User: The target is the HTH-type transcriptional regulator YwnA from Limosilactobacillus.

Target sequence: MRASTRFSDAIHILCFLKVYEEARITSDLLSSSIGISPVMVRRLMGNLRQAGLVQTTQGTAQPRLARDLQKITLYDVYLAVEESDGPHPLFNVNPDTNPQCKVGGHIQPILAEVYQEAQAAAMIRFNNVTVADIVDQINLKLHQEKLQE

Starting minibinder: GPEEARRVRKAIMALIQKAFELAPKISGNDDLFDLMRRAFQLAEILLRLYRKLKKDGKLSERERKELRDAFREVIKIIKEAKRKLAEQKKRKQ

Predicted starting complex, target first:
């Protein structure tokens, strides 16, 4: 089973829009850079527009960032591509465990606490990394490559 | 101990709750965004200390000072968040 790359791809789109902000940007360029189909690029762009992270310029249909990258957290991007109104559990406890069982009768609240802590850790981390942070790291790598020429 | 770890966990959850109360009101308000960011940054520090308490049962003296400083900051952030949310409510009236 393959995990979805939509979160990664959406971050990639936002970084691409910043790094190539002076260029004409097409779905084919994004598709080539990311390694996904143009159909998926358009779907992700739709999600990002609905979330208020991307806009199109009037008259040219060029995609542009709608917010300062320093104010876009990775958690904002996660919510945009999960097509969700807000935080929801990353993991779910099985509600149907047997209450007559020594294990099944006690495991639900124990796992719920563990899952709540894992969820909090993920939310904290994603909210402390911005898309600007990612772009800064990309630009650092590009500068290092230029020095090695 | 267990009591101390529980207090730290409560502080983390309170910060997260306040951050989510602020989130829908951020729209172009840099002060609210900055406050939300401070809350998550502090929550990350507290999470690290919480994990240390859970693993070792205790903190070093340096880590205890860090925890005391963090709790002071929790109080400041919660107080500031309440004030900002009250200001938002008055502006809507």
């Amino acid at each position: 089973m393959r995990a979805s790359t939509r979160f990664s791809d959406a971050i990639h789109i936002l970084c691409f829009l910043k790094v190539y902000e002076e260029a004409r940007i097409t779905s084919d360029l994004l598709s080539s850079s990311i390694g996904i189909s143009p159909v998926m690029v358009r779907r992700l762009m739709g999600n990002l527009r609905q979330a208020g992270l991307v806009q199109t310029t009037q008259g040219t249909a060029q995609p542009r960032l709608a917010r300062d990258l320093q104010k876009i957290t990775l958690y904002d991007v996660y919510l945009a591509v999960e097509e969700s109104d807000g935080p929801h559990p990353l993991f779910n406890v099985n509600p149907d465990t047997n209450p007559q069982c020594k294990v099944g009768g006690h495991i639900q609240p124990i796992l719920a606490e563990v899952y709540q802590e894992a969820q909090a850790a993920a939310m904290i981390r994603f909210n402390n990394v911005t898309v600007a942070d990612i772009v800064d790291q990309i630009n650092l790598k590009l500068h290092q490559e230029k020095l090695q020429e | 101990g267990p009591e101390e770890a529980r207090r730290v966990r409560k502080a983390i959850m309170a910060l997260i709750q306040k951050a989510f109360e602020l989130a829908p009101k951020i729209s172009g308000n840099d002060d609210l965004f900055d406050l939300m960011r401070r809350a998550f940054q502090l929550a990350e520090i507290l999470l690290r200390l919480y994990r240390k308490l859970k693993k070792d049962g205790k903190l070093s003296e340096r880590e205890r000072k860090e925890l005391r400083d963090a709790f002071r900051e929790v109080i400041k952030i919660i107080k500031e968040a309440k004030r900002k949310l009250a200001e938002q409510k008055k502006r809507k009236q």

Advisor: Every structure and effect described here is a computed prediction, not a measurement.

User: How would you describe the impact of D30Q+Q41S on binding?

Advisor: Negative, the prediction suggests. In the parent, binder Asp30 forms a salt bridge with target Lys71, and the backbone of binder Gln41 hydrogen-bonds to target Asn128. Losing the charge may hurt, but the mutant cannot be placed reliably.

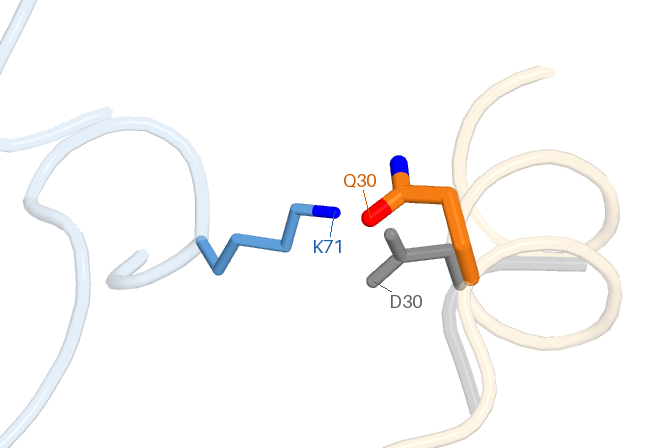
D30Q overlaid on the parent's pose by target Lys71, with the old side chain gray, the new orange and the target blue. Only one of the repeated predictions is pictured each time, with dashes for its possible hydrogen bonds; some don't hold up in repeat predictions, and the text doesn't count them.

User: Is Q41N a stronger binder, a weaker one, or no different?

Advisor: Weaker, as modelled, and its placement is uncertain. Asparagine could in principle keep the backbone bond to target Asn128, so the contacts don't explain the loss.

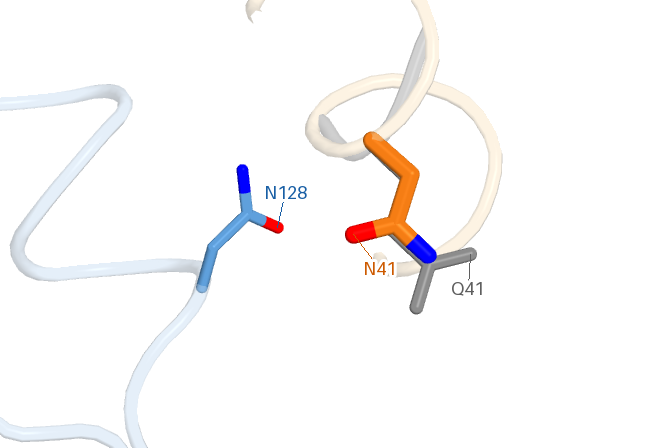
Q41N overlaid on the parent's pose, with target Asn128.

User: Does I12M+F33D retain less affinity than the parent?

Advisor: No, predicted affinity is about the same, and the parent stays. Binder residue 12 grazes target Ala120 instead of Ile124, while binder residue 33 trades packing against target Lys71 for a glancing contact with Arg67. The binder shifts, gaining packing elsewhere but losing polar bonds, which may cancel out.

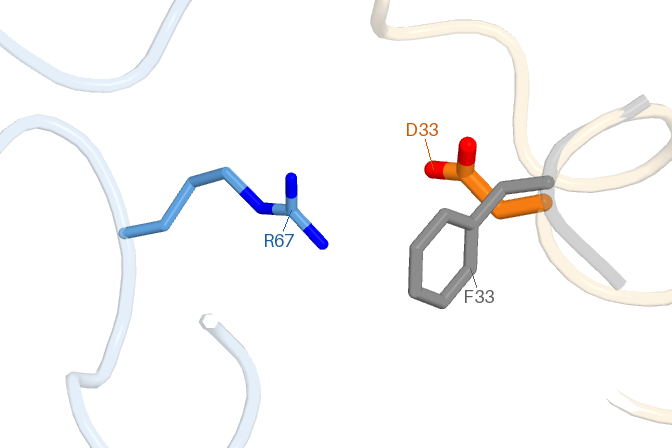
F33D in the mutant's pose, with target Arg67.

User: How does L47Y alter recognition of the target?

Advisor: Recognition is predicted to worsen. Leu47, on the binder's second helix, rests against target Ala121. Tyrosine may be too bulky there, though no dependable pose emerges.

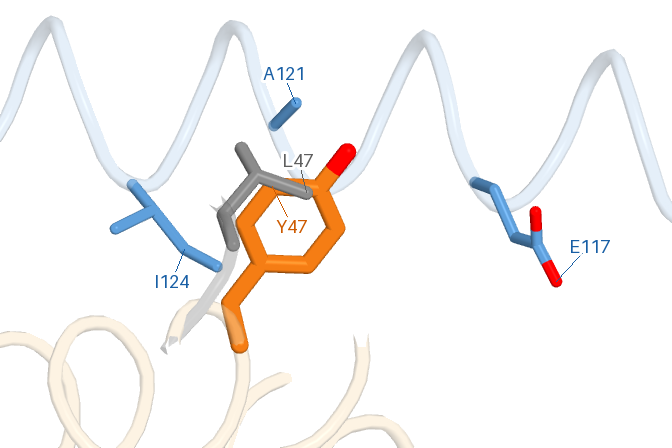
L47Y with target Glu117, Ala121 and Ile124.

User: Does binding rise after I12R+R51V?

Advisor: No, computed binding falls. Binder Ile12 and Arg51 only brush target Ile124 and Ala121, respectively. Arginine at 12 may suit that hydrophobic surface poorly, but the mutant's placement is unresolved.

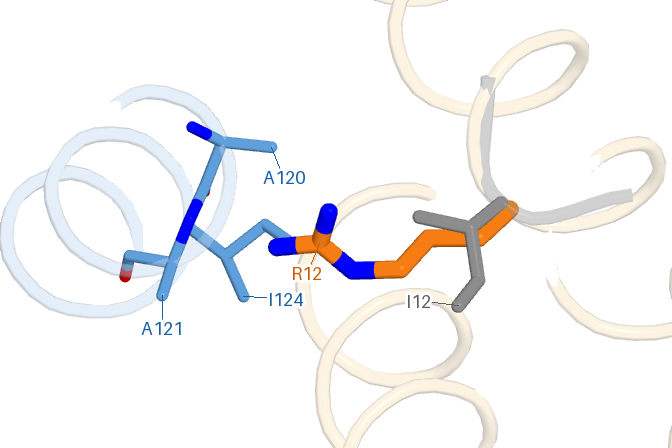
I12R overlaid on the parent's pose, with target Ala120, Ala121 and Ile124.

User: If D30Y+F40T were the only difference, would binding remain the same?

Advisor: No, it is expected to decrease. The binder gives up the charge paired with target Lys71 and the ring lying against target Ile124 and Asn127. The new contacts are uncertain, and either loss could matter.

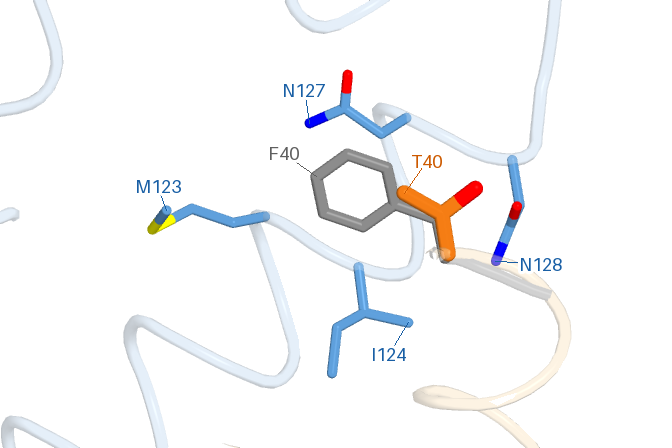
F40T overlaid on the parent's pose, with target Met123, Ile124, Asn127 and Asn128.

User: What is the impact of F40L+E44K?

Advisor: Negative, by prediction, with no settled pose. Binder Phe40 and Glu44 both lean on target Ile124, and the glutamate pairs with target Arg125. Lysine would plausibly repel that arginine, while leucine offers less surface than the ring.

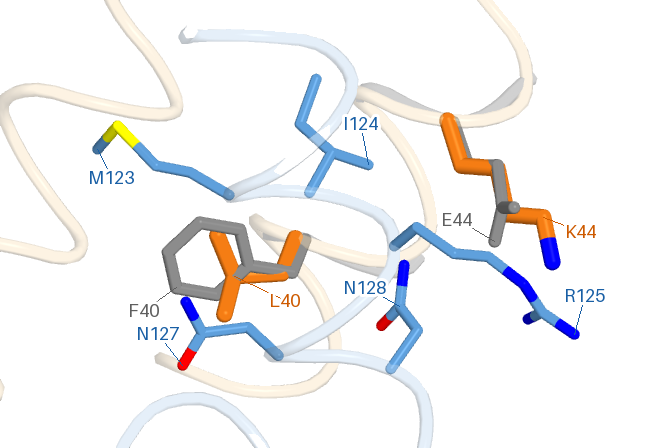
F40L+E44K overlaid on the parent's pose, with target Ile124, Arg125 and Asn127.

User: Sort F40T+R51V: stronger, weaker or no change.

Advisor: Stronger, as predicted, and it becomes the parent. Binder Thr40 still meets target Ile124 and Asn127 and hydrogen-bonds to the latter, while binder Val51 makes no lasting contact. The pose shifts: binder Met13 and Phe20 gain packing, and binder Arg9 loses its bonds to target Gln116 and Glu117. Each mutation also appears in a losing pair, so neither earns sole credit.

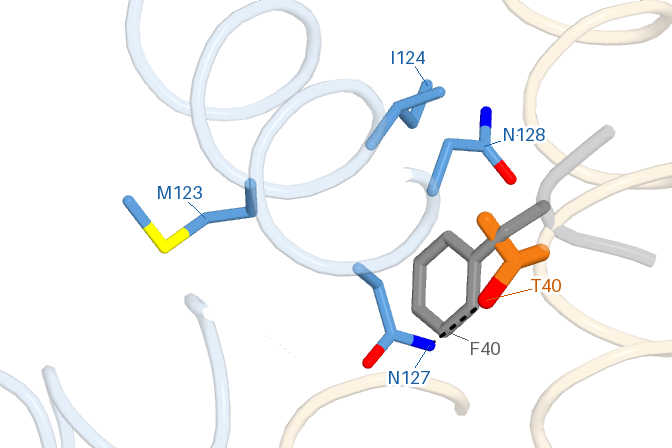
F40T with target Met123, Ile124, Asn127 and Asn128.

User: Does P24R retain less affinity than this parent?

Advisor: No, it is predicted to hold more, and is carried forward. Pro24, on the binder's first helix, has no consistent partner. Arginine reaches target Leu79 and Gly86, pairs with Glu82 and hydrogen-bonds to the backbone of Asp85 and Gly86. Its length and positive charge seem suited to this acidic stretch. Binder Ser27 also gains a hydrogen bond to target Asp76.

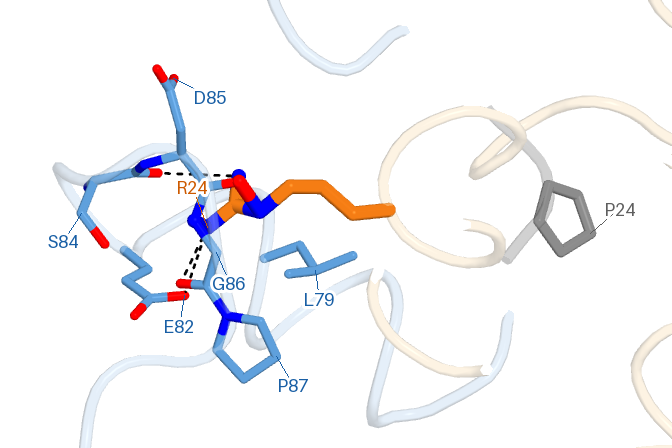
P24R in the mutant's pose, with target Leu79, Glu82, Asp85 and Gly86.

User: How does I16A+T40F alter recognition?

Advisor: Modelled recognition improves greatly, making this the parent. Restored binder Phe40 covers target Ile124 and Asn127 and regains its backbone bond to Asn128. Binder Ala16 skims target Ile124, where isoleucine skimmed Ala120, and binder Arg6 gains a salt bridge to target Glu113. The smaller residue may give the ring room, but the two effects are not separated.

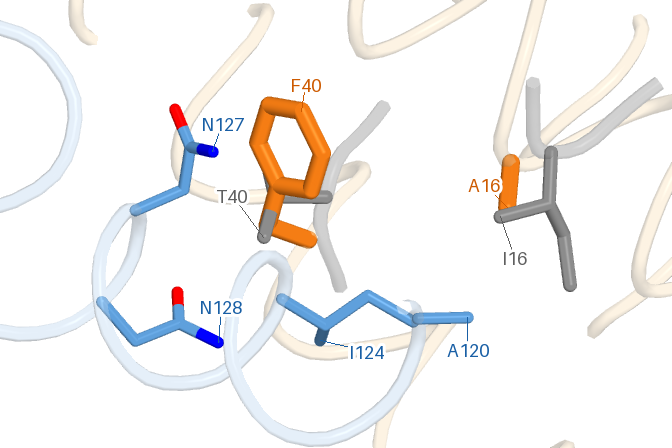
I16A+T40F with target Ala120, Ile124, Asn127 and Asn128.

User: Determine whether binding rises after E44S.

Advisor: No, predicted binding falls sharply. Serine hydrogen-bonds to target Asn128 but loses glutamate's packing on target Ile124 and salt bridge with Arg125. Both reach and negative charge probably matter here.

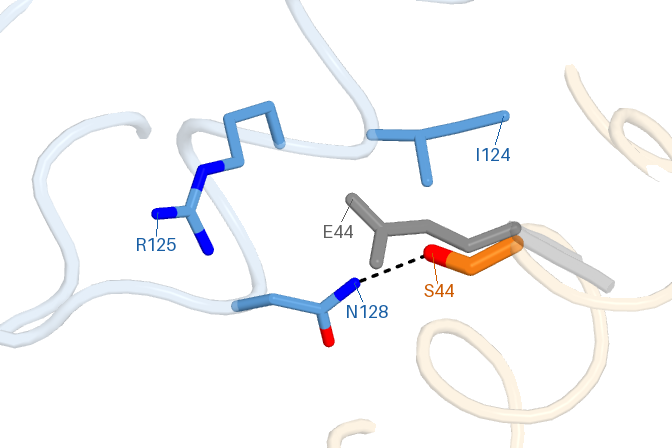
E44S with target Ile124, Arg125 and Asn128.

User: With only F20Y+R24H changed, would binding remain the same?

Advisor: No, it is computed to decrease. Binder Phe20 nestles among target Tyr75, Ala120, Met123 and Ile124. Tyrosine touches target Pro87 and Met123 and bonds to Ala120's backbone, but leaves Tyr75 and Ile124. Binder His24 keeps target Leu79 and adds Asp85. The lost hydrophobic packing may outweigh these gains.

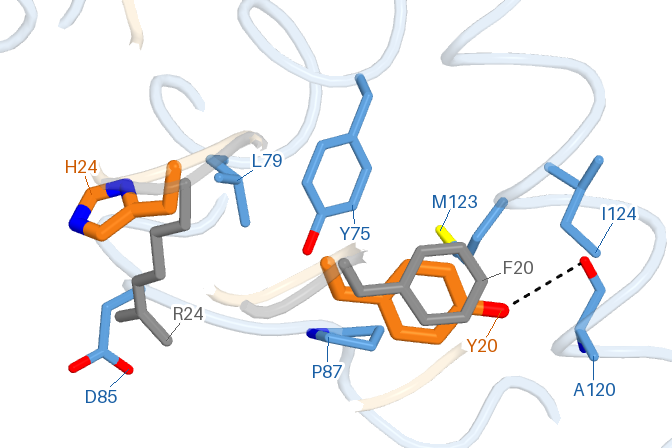
F20Y+R24H with target Tyr75, Leu79, Asp85, Pro87, Ala120 and Met123.

User: How would you describe the impact of D30L+L47M?

Advisor: Strongly negative in the prediction, with no trustworthy pose. Binder Asp30 now only grazes target Lys71, whereas binder Leu47 sits against target Ala121 and Ile124. Flexible methionine may fit there less well, though either mutation could be responsible.

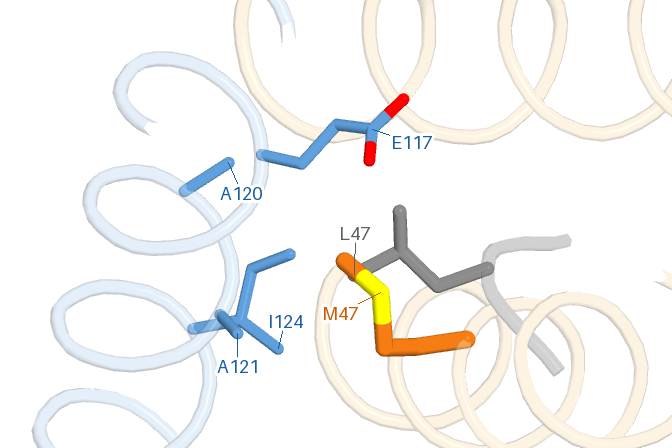
L47M with target Glu117, Ala120, Ala121 and Ile124.

User: Where does Q41H belong: stronger, weaker or unchanged?

Advisor: Much weaker, as modelled. Binder residue 41 loses its backbone bond to target Asn128, and the binder's arginines rearrange their contacts around target Glu113 and Glu82. Histidine may disturb how the helix sits, but the contacts hardly explain so large a drop.

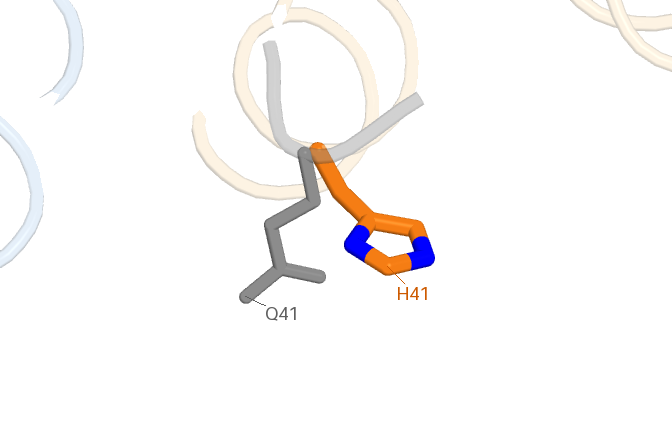
Q41H in the mutant's pose, with no target residue near enough to draw.

User: Does F20M+R37A retain less affinity than the parent?

Advisor: Yes, far less is predicted. Binder Met20 keeps target Ala120 and Met123 but misses Tyr75 and Ile124. Binder Ala37 lacks arginine's hydrogen bond to the backbone of target Asn128 and scarcely reaches Asn127. Both smaller side chains may contribute.

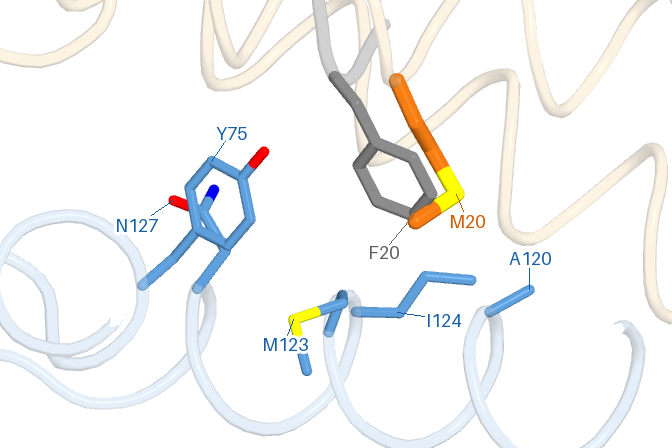
F20M with target Tyr75, Ala120, Met123 and Ile124.

User: What does F20Y+E44Q do to recognition?

Advisor: Predicted recognition worsens greatly, and the mutant has no reliable placement. It adds a hydroxyl at the hydrophobic patch around target Met123 and removes the charge facing target Arg125. Either could hurt, consistent with the other mutants at these positions.

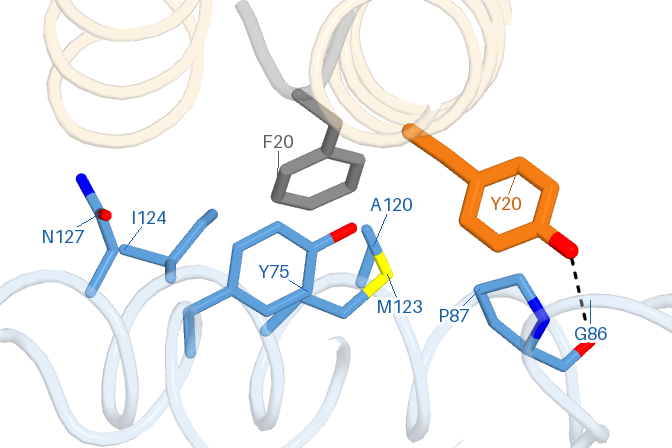
F20Y with target Tyr75, Pro87, Ala120, Met123 and Ile124.

User: Does binding rise after A43S?

Advisor: No, computed binding drops steeply. Binder Ala43 sits directly against target Ile124. Burying a hydroxyl there is probably costly, although the mutant's contacts remain uncertain.

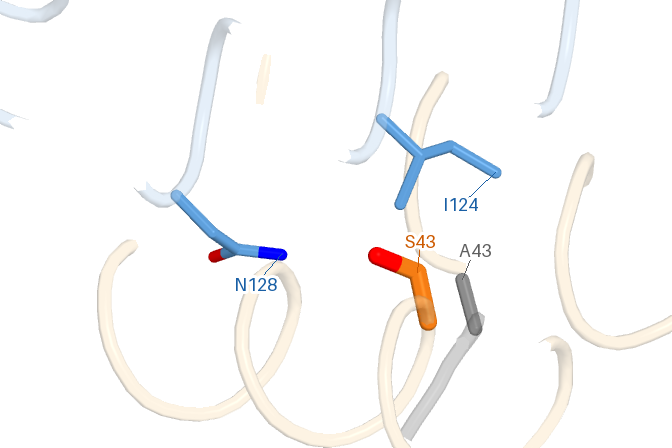
A43S with target Ile124 and Asn128.

User: Which design ranks best overall?

Advisor: The one carrying I16A+P24R+R51V, with binder Phe40 restored. It is predicted to bind far better than the start, through a confidently modelled interface.

Its sequence: GPEEARRVRKAIMALAQKAFELARKISGNDDLFDLMRRAFQLAEILLRLYVKLKKDGKLSERERKELRDAFREVIKIIKEAKRKLAEQKKRKQ

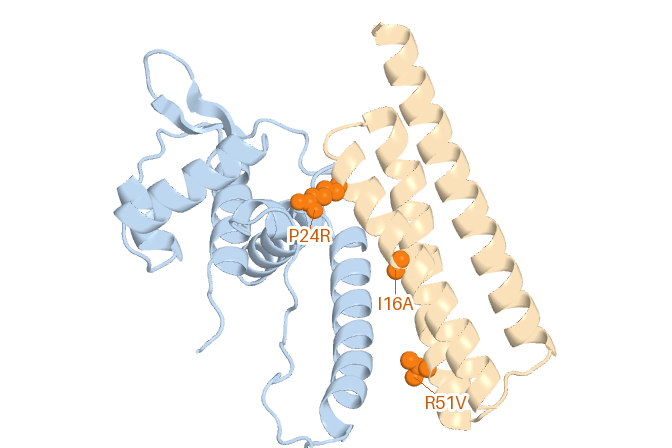
The whole final complex, with the target pale blue, the binder pale orange and side chains differing from the start as orange spheres.

User: What does this target want from a binder?

Advisor: The predictions favor close hydrophobic packing around target Ile124 and nearby Ala120, Ala121, Met123 and Tyr75. The binder supplies it with aromatic Phe20, small Ala43 and aliphatic Leu47, plus Phe40, which does best alongside Ala16.

Around that core, they favor complementary polar groups: acidic binder Glu44 opposite target Arg125, and long, basic binder Arg24 near target Leu79 and its acidic neighbors. Binder Gln41 is worth keeping beside target Asn128. In the best design, binder Arg37 also bonds to that asparagine, and binder Arg6 and Arg9 pair with target Glu113 and Glu117, though none of these arginines is tested alone.

The predictions argue against adding hydroxyls at binder positions 20 or 43, putting a bulky ring at 47, replacing glutamine at 41, or removing or reversing the charge at 44.